# Tuning a Minibinder Against a Transposase Dimerisation Domain Protein

The target was a transposase Tn5 dimerisation domain-containing protein from the Terrabacteria group: MRPEQPCSIALETDEWQALAAVHLQTTHLPRTPPSLRDAMRWIGQLGGFLARTGDGDPGVKVLWQGFQRLHNLTIMWRLARGT

The starting design was a 94-residue minibinder: MERFEILKDSLYRIYKKIFGDEEKAKNFVEKAFEYFKKNNLSEEEFKGAIEYNVLFFYSQQKKDKKLFFKYLEKIDNLSAEEAIKFLEELLKKQ

Predicted structure:
Amino acid sequence: MRPEQPCSIALETDEWQALAAVHLQTTHLPRTPPSLRDAMRWIGQLGGFLARTGDGDPGVKVLWQGFQRLHNLTIMWRLARGT
Amino acid sequence: MERFEILKDSLYRIYKKIFGDEEKAKNFVEKAFEYFKKNNLSEEEFKGAIEYNVLFFYSQQKKDKKLFFKYLEKIDNLSAEEAIKFLEELLKKQ
């Protein structure tokens, strides 16, 4: 998968919306999903990766933890939307 | 789930602080418990979702996403009771 592609090719709508809601600090999300690169960095942040300026991409361990936390984040997003 | 029922008053206080509206807080907490039952979520799923939801709203109010990730690490290492107590104390310092 190319990092420029929309993250929606790999993530469900609720999943990338949950990531975007936290990253943008809003429930009013744009219609366009973020890139796969941005989504993977956000998932890394969930896993404990400090995404400081100049940092590379998150490693495998951090991504695995981030994906585990993404499950809870997606449920959180469904609650936040009022479902 | 019984553990979270015991903490329900704490959740009401937390969401009252978040929303600034007692009725909205009550409705949100009731809908959250209804969602948990309706969707047959595990205690771990409900714990995680509620705690992440409180942190989400807290970081949104502060307009600082770094607070979400900072406190996420802390609450993931706490029991449900400990995490809710921490979050309630966090909100009182506003």

The site centred on the target's Arg69 to Ala80 helix, joined by its Ala21 to Thr27 segment and its Gln45 and Leu46. The binder covered this partly hydrophobic surface with helices 2, 3 and 4.

All structures and binding outcomes here were predicted by computer, not measured. Each candidate was compared with the parent sequence, the best design so far, and its changes were carried forward only where stated.

## E73K

With E73K, predicted affinity was about the same. Binder Glu73 in helix 4 had formed a salt bridge with target Arg69, which lysine only grazed. That bridge seemed dispensable, perhaps because binder Asp76 also paired with the arginine.

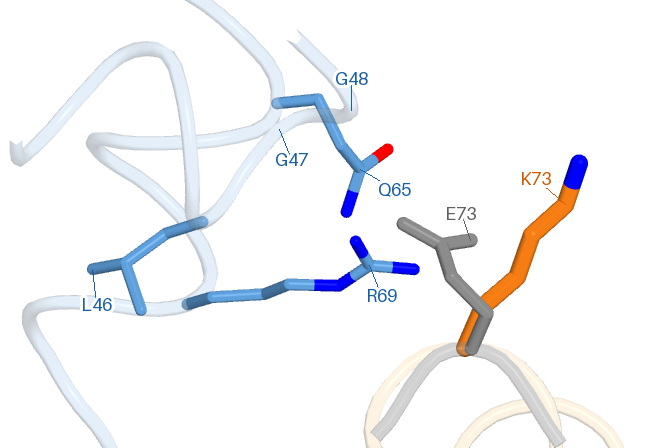
E73K, with the old side chain gray, the new one orange, and target residues including Leu46 and Arg69 blue. Each close-up shows one of several predicted models, with close polar atoms joined by dashes; a bond that most other predictions lack is treated as absent in the text.

## F69Y

F69Y was predicted to improve binding and entered the parent sequence. Both rings, projecting from helix 4, lay against target Val22, Gln45 and Leu46. Tyrosine may have suited this partly polar patch by adding a hydroxyl while preserving aromatic packing, although no new hydrogen bond explained the gain.

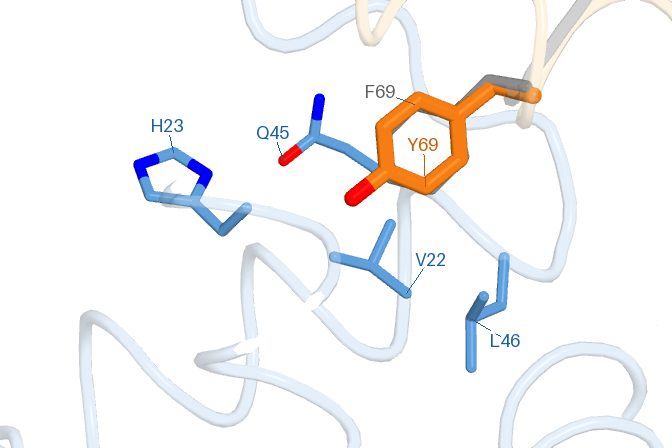
F69Y beside target Val22, His23, Gln45 and Leu46.

## L72Q

The L72Q candidate was a poorer predicted binder. Leucine in helix 4 had touched target Leu46 and Arg69, whereas glutamine reached only the arginine. Binder Lys65 also lost its hydrogen bond to target His23. A polar amide probably covered the target's leucine less well.

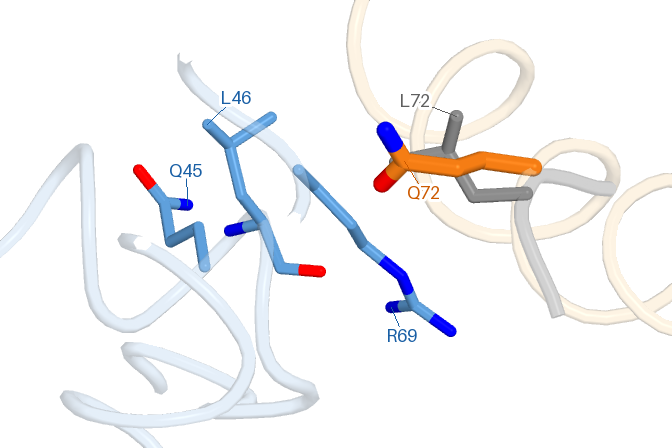
L72Q near target Gln45, Leu46 and Arg69.

## S59D

Predicted affinity was lower with S59D. This helix 3 position kept its hydrogen bond to target Gln25, but that glutamine exchanged a bond with binder Gln60 for bonds with binder Lys63 and Asp64. Binder Phe68 also left target Leu73, suggesting that accommodating the charge disturbed the packing.

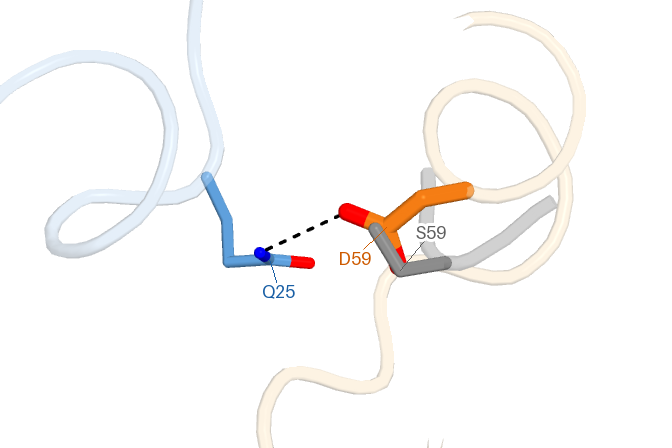
S59D beside target Gln25.

## Y35W/A49V/F68I/Y69E

Y35W/A49V/F68I/Y69E was expected to be a much weaker binder. The original helix 2 tyrosine and helix 3 alanine had rested on the target's central helix, while binder Phe68 and Tyr69 shared target Val22. No reliable bound arrangement emerged. Removing both helix 4 rings and putting a charge near hydrophobic surface may have contributed.

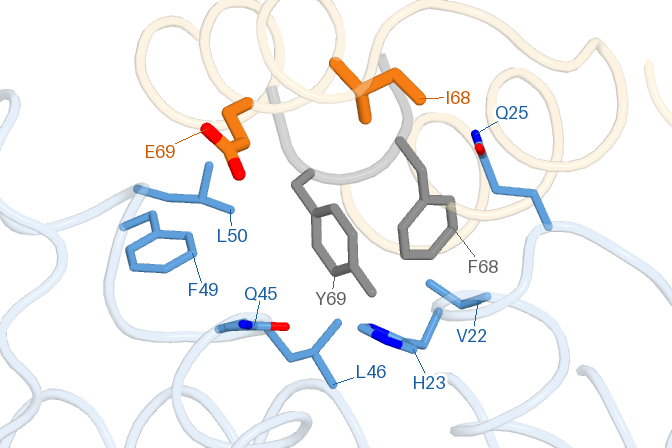
F68I/Y69E with target Val22, Gln45 and Leu46.

## F28Y/F68Y/Y69K/D76E

F28Y/F68Y/Y69K/D76E was predicted to impair binding severely. Previously, binder Phe28 in helix 2 had met target Thr83, the helix 4 rings had covered target Val22, and binder Asp76 had paired with target Arg69. The candidate could not be placed with confidence, so added polarity over the valine was only one possible cause.

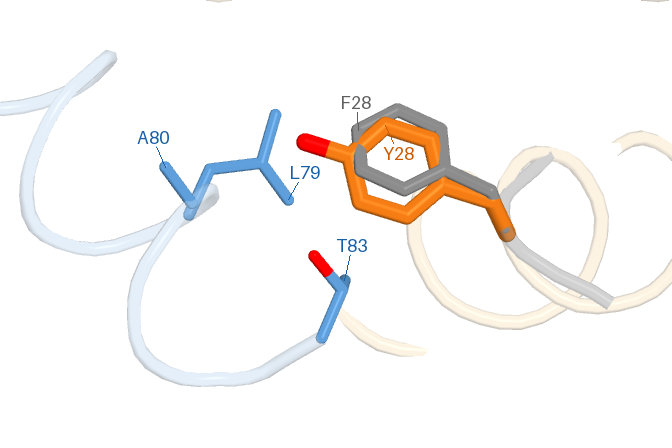
F28Y, overlaid on the parent's pose, near target Leu79, Ala80 and Thr83.

## Y52K/S59A/D64S/L72M

Predicted affinity was far lower for Y52K/S59A/D64S/L72M. Binder Tyr52 in helix 3 had spanned target Arg69, Asn72, Leu73 and Met76. Lysine hydrogen-bonded to the asparagine but gave up the arginine and methionine. Binder Ala59 could not preserve serine's bond to target Gln25, loop position 64 lost a glancing contact there, and binder Met72 kept leucine's partners. The missing ring and hydrogen bond plausibly both mattered.

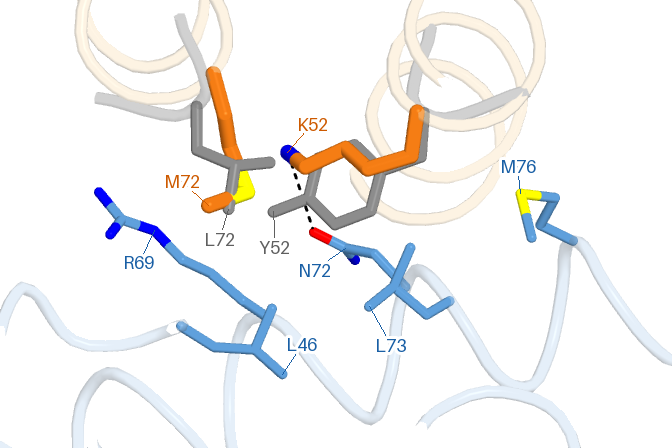
Y52K/L72M against target Leu46, Arg69, Asn72, Leu73 and Met76.

## E45D/G48R/F68L/L72M

E45D/G48R/F68L/L72M gave a much poorer predicted binder. In helix 3, Asp45 retained glutamate's contacts, and Arg48 rested on target Asn72, which glycine had only skimmed. Target Leu73 traded binder position 68 for 72. Meanwhile, binder Tyr52 lost target Met76 and binder Tyr69 lost target Val22, suggesting a looser aromatic core.

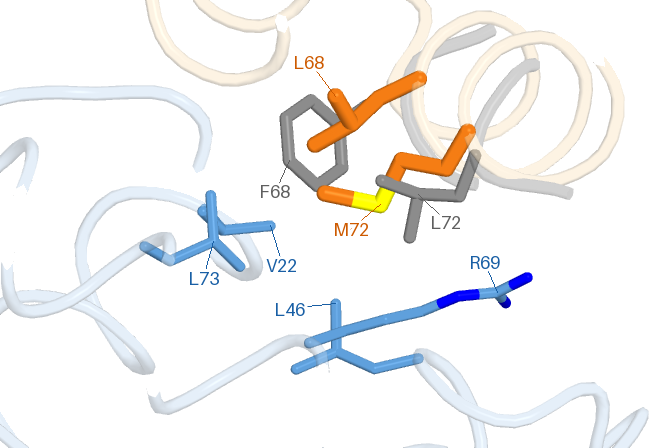
F68L/L72M among target Val22, Leu46, Arg69 and Leu73.

## L7Y/Y12F/K31Y/K66E

L7Y/Y12F/K31Y/K66E was expected to be a stronger binder and became the parent sequence. In helix 2, Lys31 had touched target Thr83. Tyrosine instead lay against target Leu79 and Gly82 and hydrogen-bonded to the leucine's backbone. Binder Glu66 merely brushed target Gln45, and helix 1 positions 7 and 12 stayed off the interface. Binder Tyr31 offered a plausible explanation, but it was never tested alone.

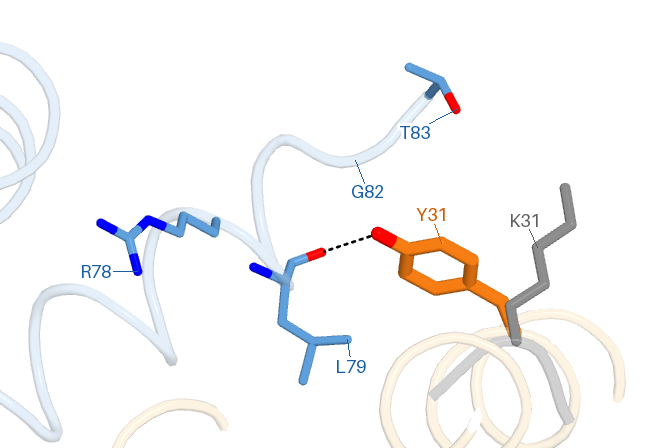
K31Y beside target Arg78, Leu79, Gly82 and Thr83.

## E45D/Y52D/S59D/Y69E

With E45D/Y52D/S59D/Y69E, predicted affinity was far lower. Binder Glu45 and Ser59 had supplied hydrogen bonds, and binder Tyr52 and Tyr69 broad packing. The new complex was too uncertain to read, but carboxylates are costly to bury and were probably poor substitutes for the rings.

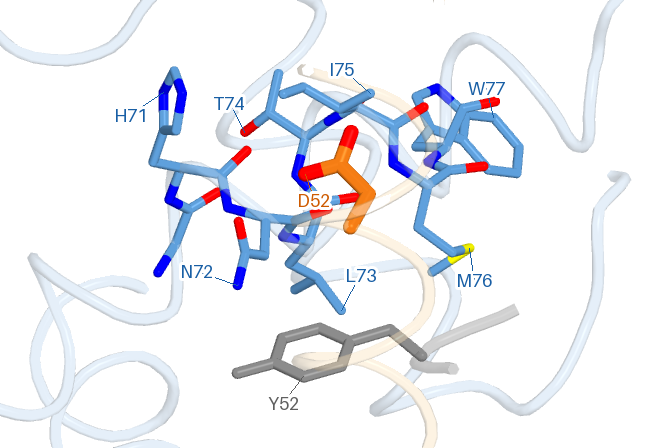
Y52D, superimposed on the parent's pose, along target Leu70 to Trp77.

## Y31R/A49V/Q60F/F68Y

The Y31R/A49V/Q60F/F68Y candidate was a far poorer predicted binder. The replaced residues had engaged target Leu79, Ile75, Gln25 and Val22, respectively. No dependable placement was found. Crowding at binder position 49 or a buried hydroxyl at 68 might have contributed.

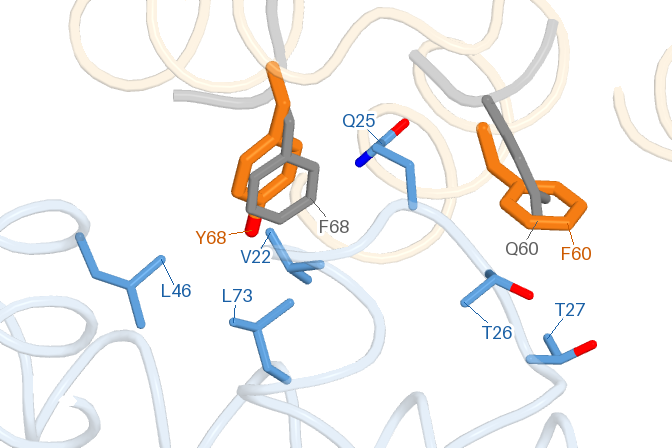
Q60F/F68Y near target Val22, Gln25, Thr27 and Leu73.

## S59W/E66R/Y69F/L72F

S59W/E66R/Y69F/L72F was predicted to impair binding greatly. Binder Ser59 had bonded to target Gln25, while the helix 4 residues had faced the patch around target Gln45 and Leu46. The new contacts could not be established. Since the starting design had accommodated Phe69, extra bulk at binder positions 59 and 72 seemed a likelier cause than that reversion alone.

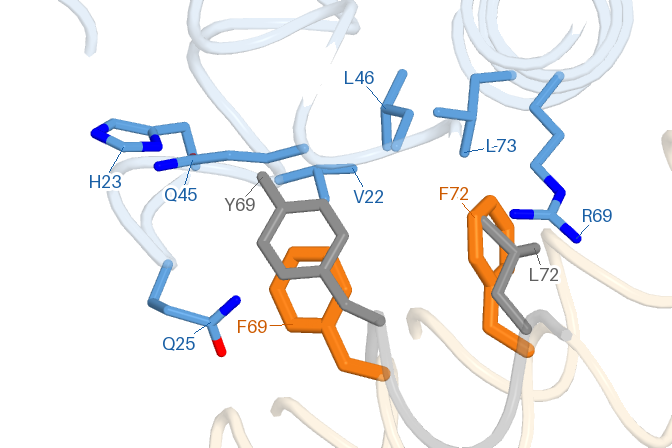
Y69F/L72F with target Val22, Gln45, Leu46 and Arg69.

## Y15F/I50L/Q60L/L72I

Predicted affinity was higher with Y15F/I50L/Q60L/L72I, which became the parent sequence. In helix 3, Leu60 gave up glutamine's hydrogen bonds to target Gln25 but still leaned on it. Binder Ile72 kept target Leu46 and released target Arg69, while binder position 15 stayed off the interface and 50 at its fringe.

Elsewhere, binder Asn53 gained a hydrogen bond to the backbone of target Met76 and binder Phe19 reached target Thr83, although binder Tyr31 lost its hydrogen bond. The interface may have settled better overall, but no single change could be credited.

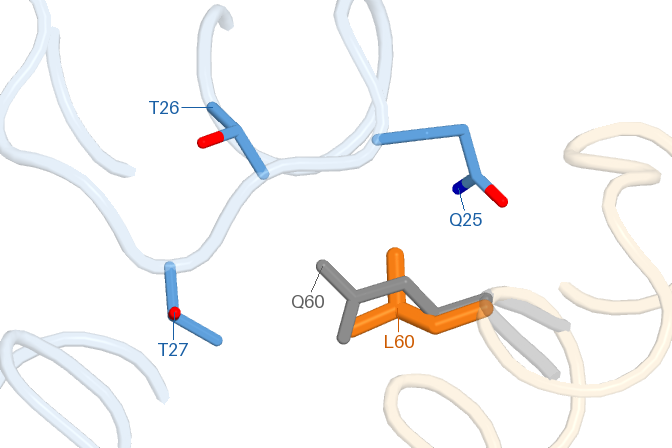
Q60L beside target Gln25, Thr26 and Thr27.

## E45L/Y52V/K65R/D76E

E45L/Y52V/K65R/D76E was expected to be a far weaker binder. Binder Glu45, Tyr52 and Asp76 had gripped the target's central helix, and binder Lys65 had lain against target His23 and Gln25. No convincing complex resulted, possibly because valine could not span the surface that tyrosine had covered.

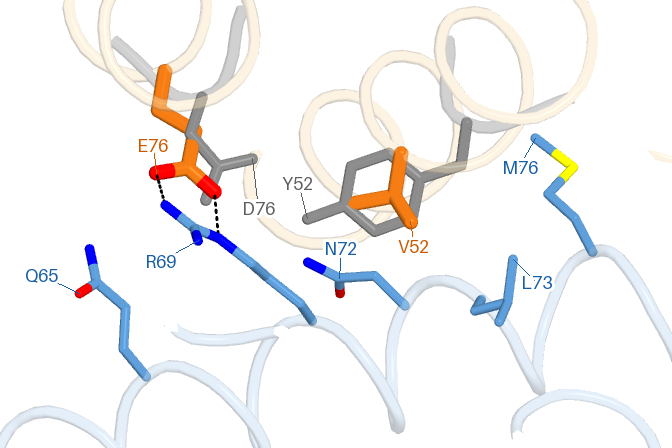
Y52V/D76E near target Arg69, Asn72, Leu73 and Met76.

## G48D/A49L/F57K/F68Y

G48D/A49L/F57K/F68Y had much lower predicted affinity. In helix 3, the small Gly48 and Ala49 had faced target Asn72 and Ile75. Binder Phe57 had covered target Ala80 and Thr83, and binder Phe68 had met target Val22, Leu73 and Met76. The new geometry was uncertain, but bulk at the small positions and polarity at the aromatic ones were both plausible liabilities.

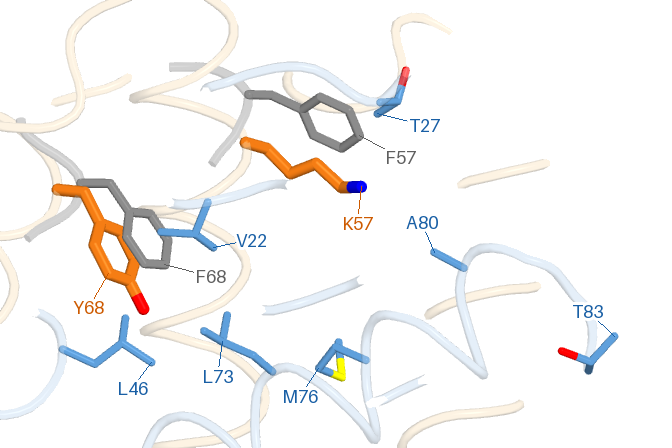
F57K/F68Y with target Val22, Leu73, Met76, Ala80 and Thr83.

## E45T

E45T left predicted affinity essentially unchanged. The helix 3 glutamate had hydrogen-bonded to target His71 and rested against it and target Ile75, whereas the shorter threonine scarcely reached either. Those contacts apparently contributed little.

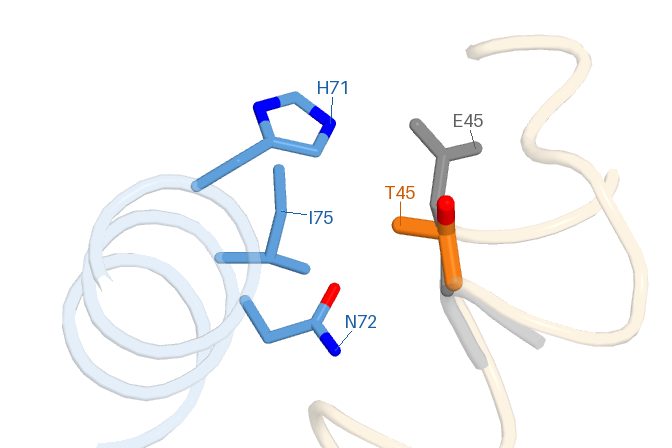
E45T beside target His71, Asn72 and Ile75.

## Y35L

Y35L was predicted to impair binding. The helix 2 tyrosine had covered target Arg78 and Leu79, but leucine kept only the latter. A flat ring can lie along an arginine side chain, and contacts gained elsewhere apparently did not make up for its loss.

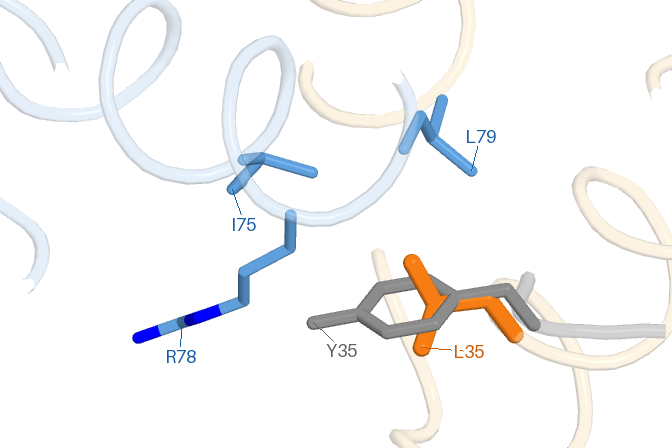
Y35L near target Ile75, Arg78 and Leu79.

## The final design

The best design carried L7Y/Y12F/Y15F/K31Y/I50L/Q60L/K66E/F69Y/L72I. It was a far better predicted binder than the start, with a confidently modelled interface.

Final sequence: MERFEIYKDSLFRIFKKIFGDEEKAKNFVEYAFEYFKKNNLSEEEFKGALEYNVLFFYSLQKKDKELFYKYIEKIDNLSAEEAIKFLEELLKKQ

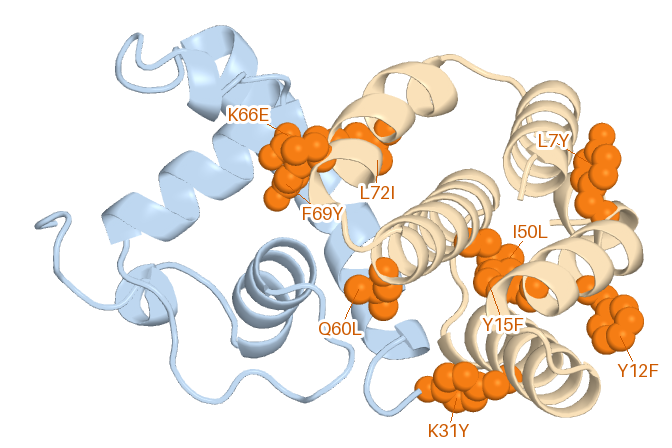
The final complex, with the target pale blue, the binder pale orange and side chains differing from the start as orange spheres.

## What this target wanted

The predictions favored aromatic and aliphatic cover over target Val22, Leu46, Leu73, Met76 and Leu79. Single changes gave the clearest guidance for the binder: tyrosine over phenylalanine at 69, tyrosine over leucine at 35, serine over aspartate at 59, and leucine over glutamine at 72, where isoleucine also fitted in combination.

Grouped changes pointed less firmly to keeping binder Tyr52, Phe57, Phe68 and a small Ala49, and to adopting Tyr31 and Leu60. Binder Asn53 and Phe56 also sat centrally but were never varied. The binder's Glu45 and Glu73 were individually replaceable, while its Asp76 salt bridge was never tested alone.

The predictions argued against combinations that put charge over the hydrophobic patches, shrank the central rings or enlarged the small residues facing the target.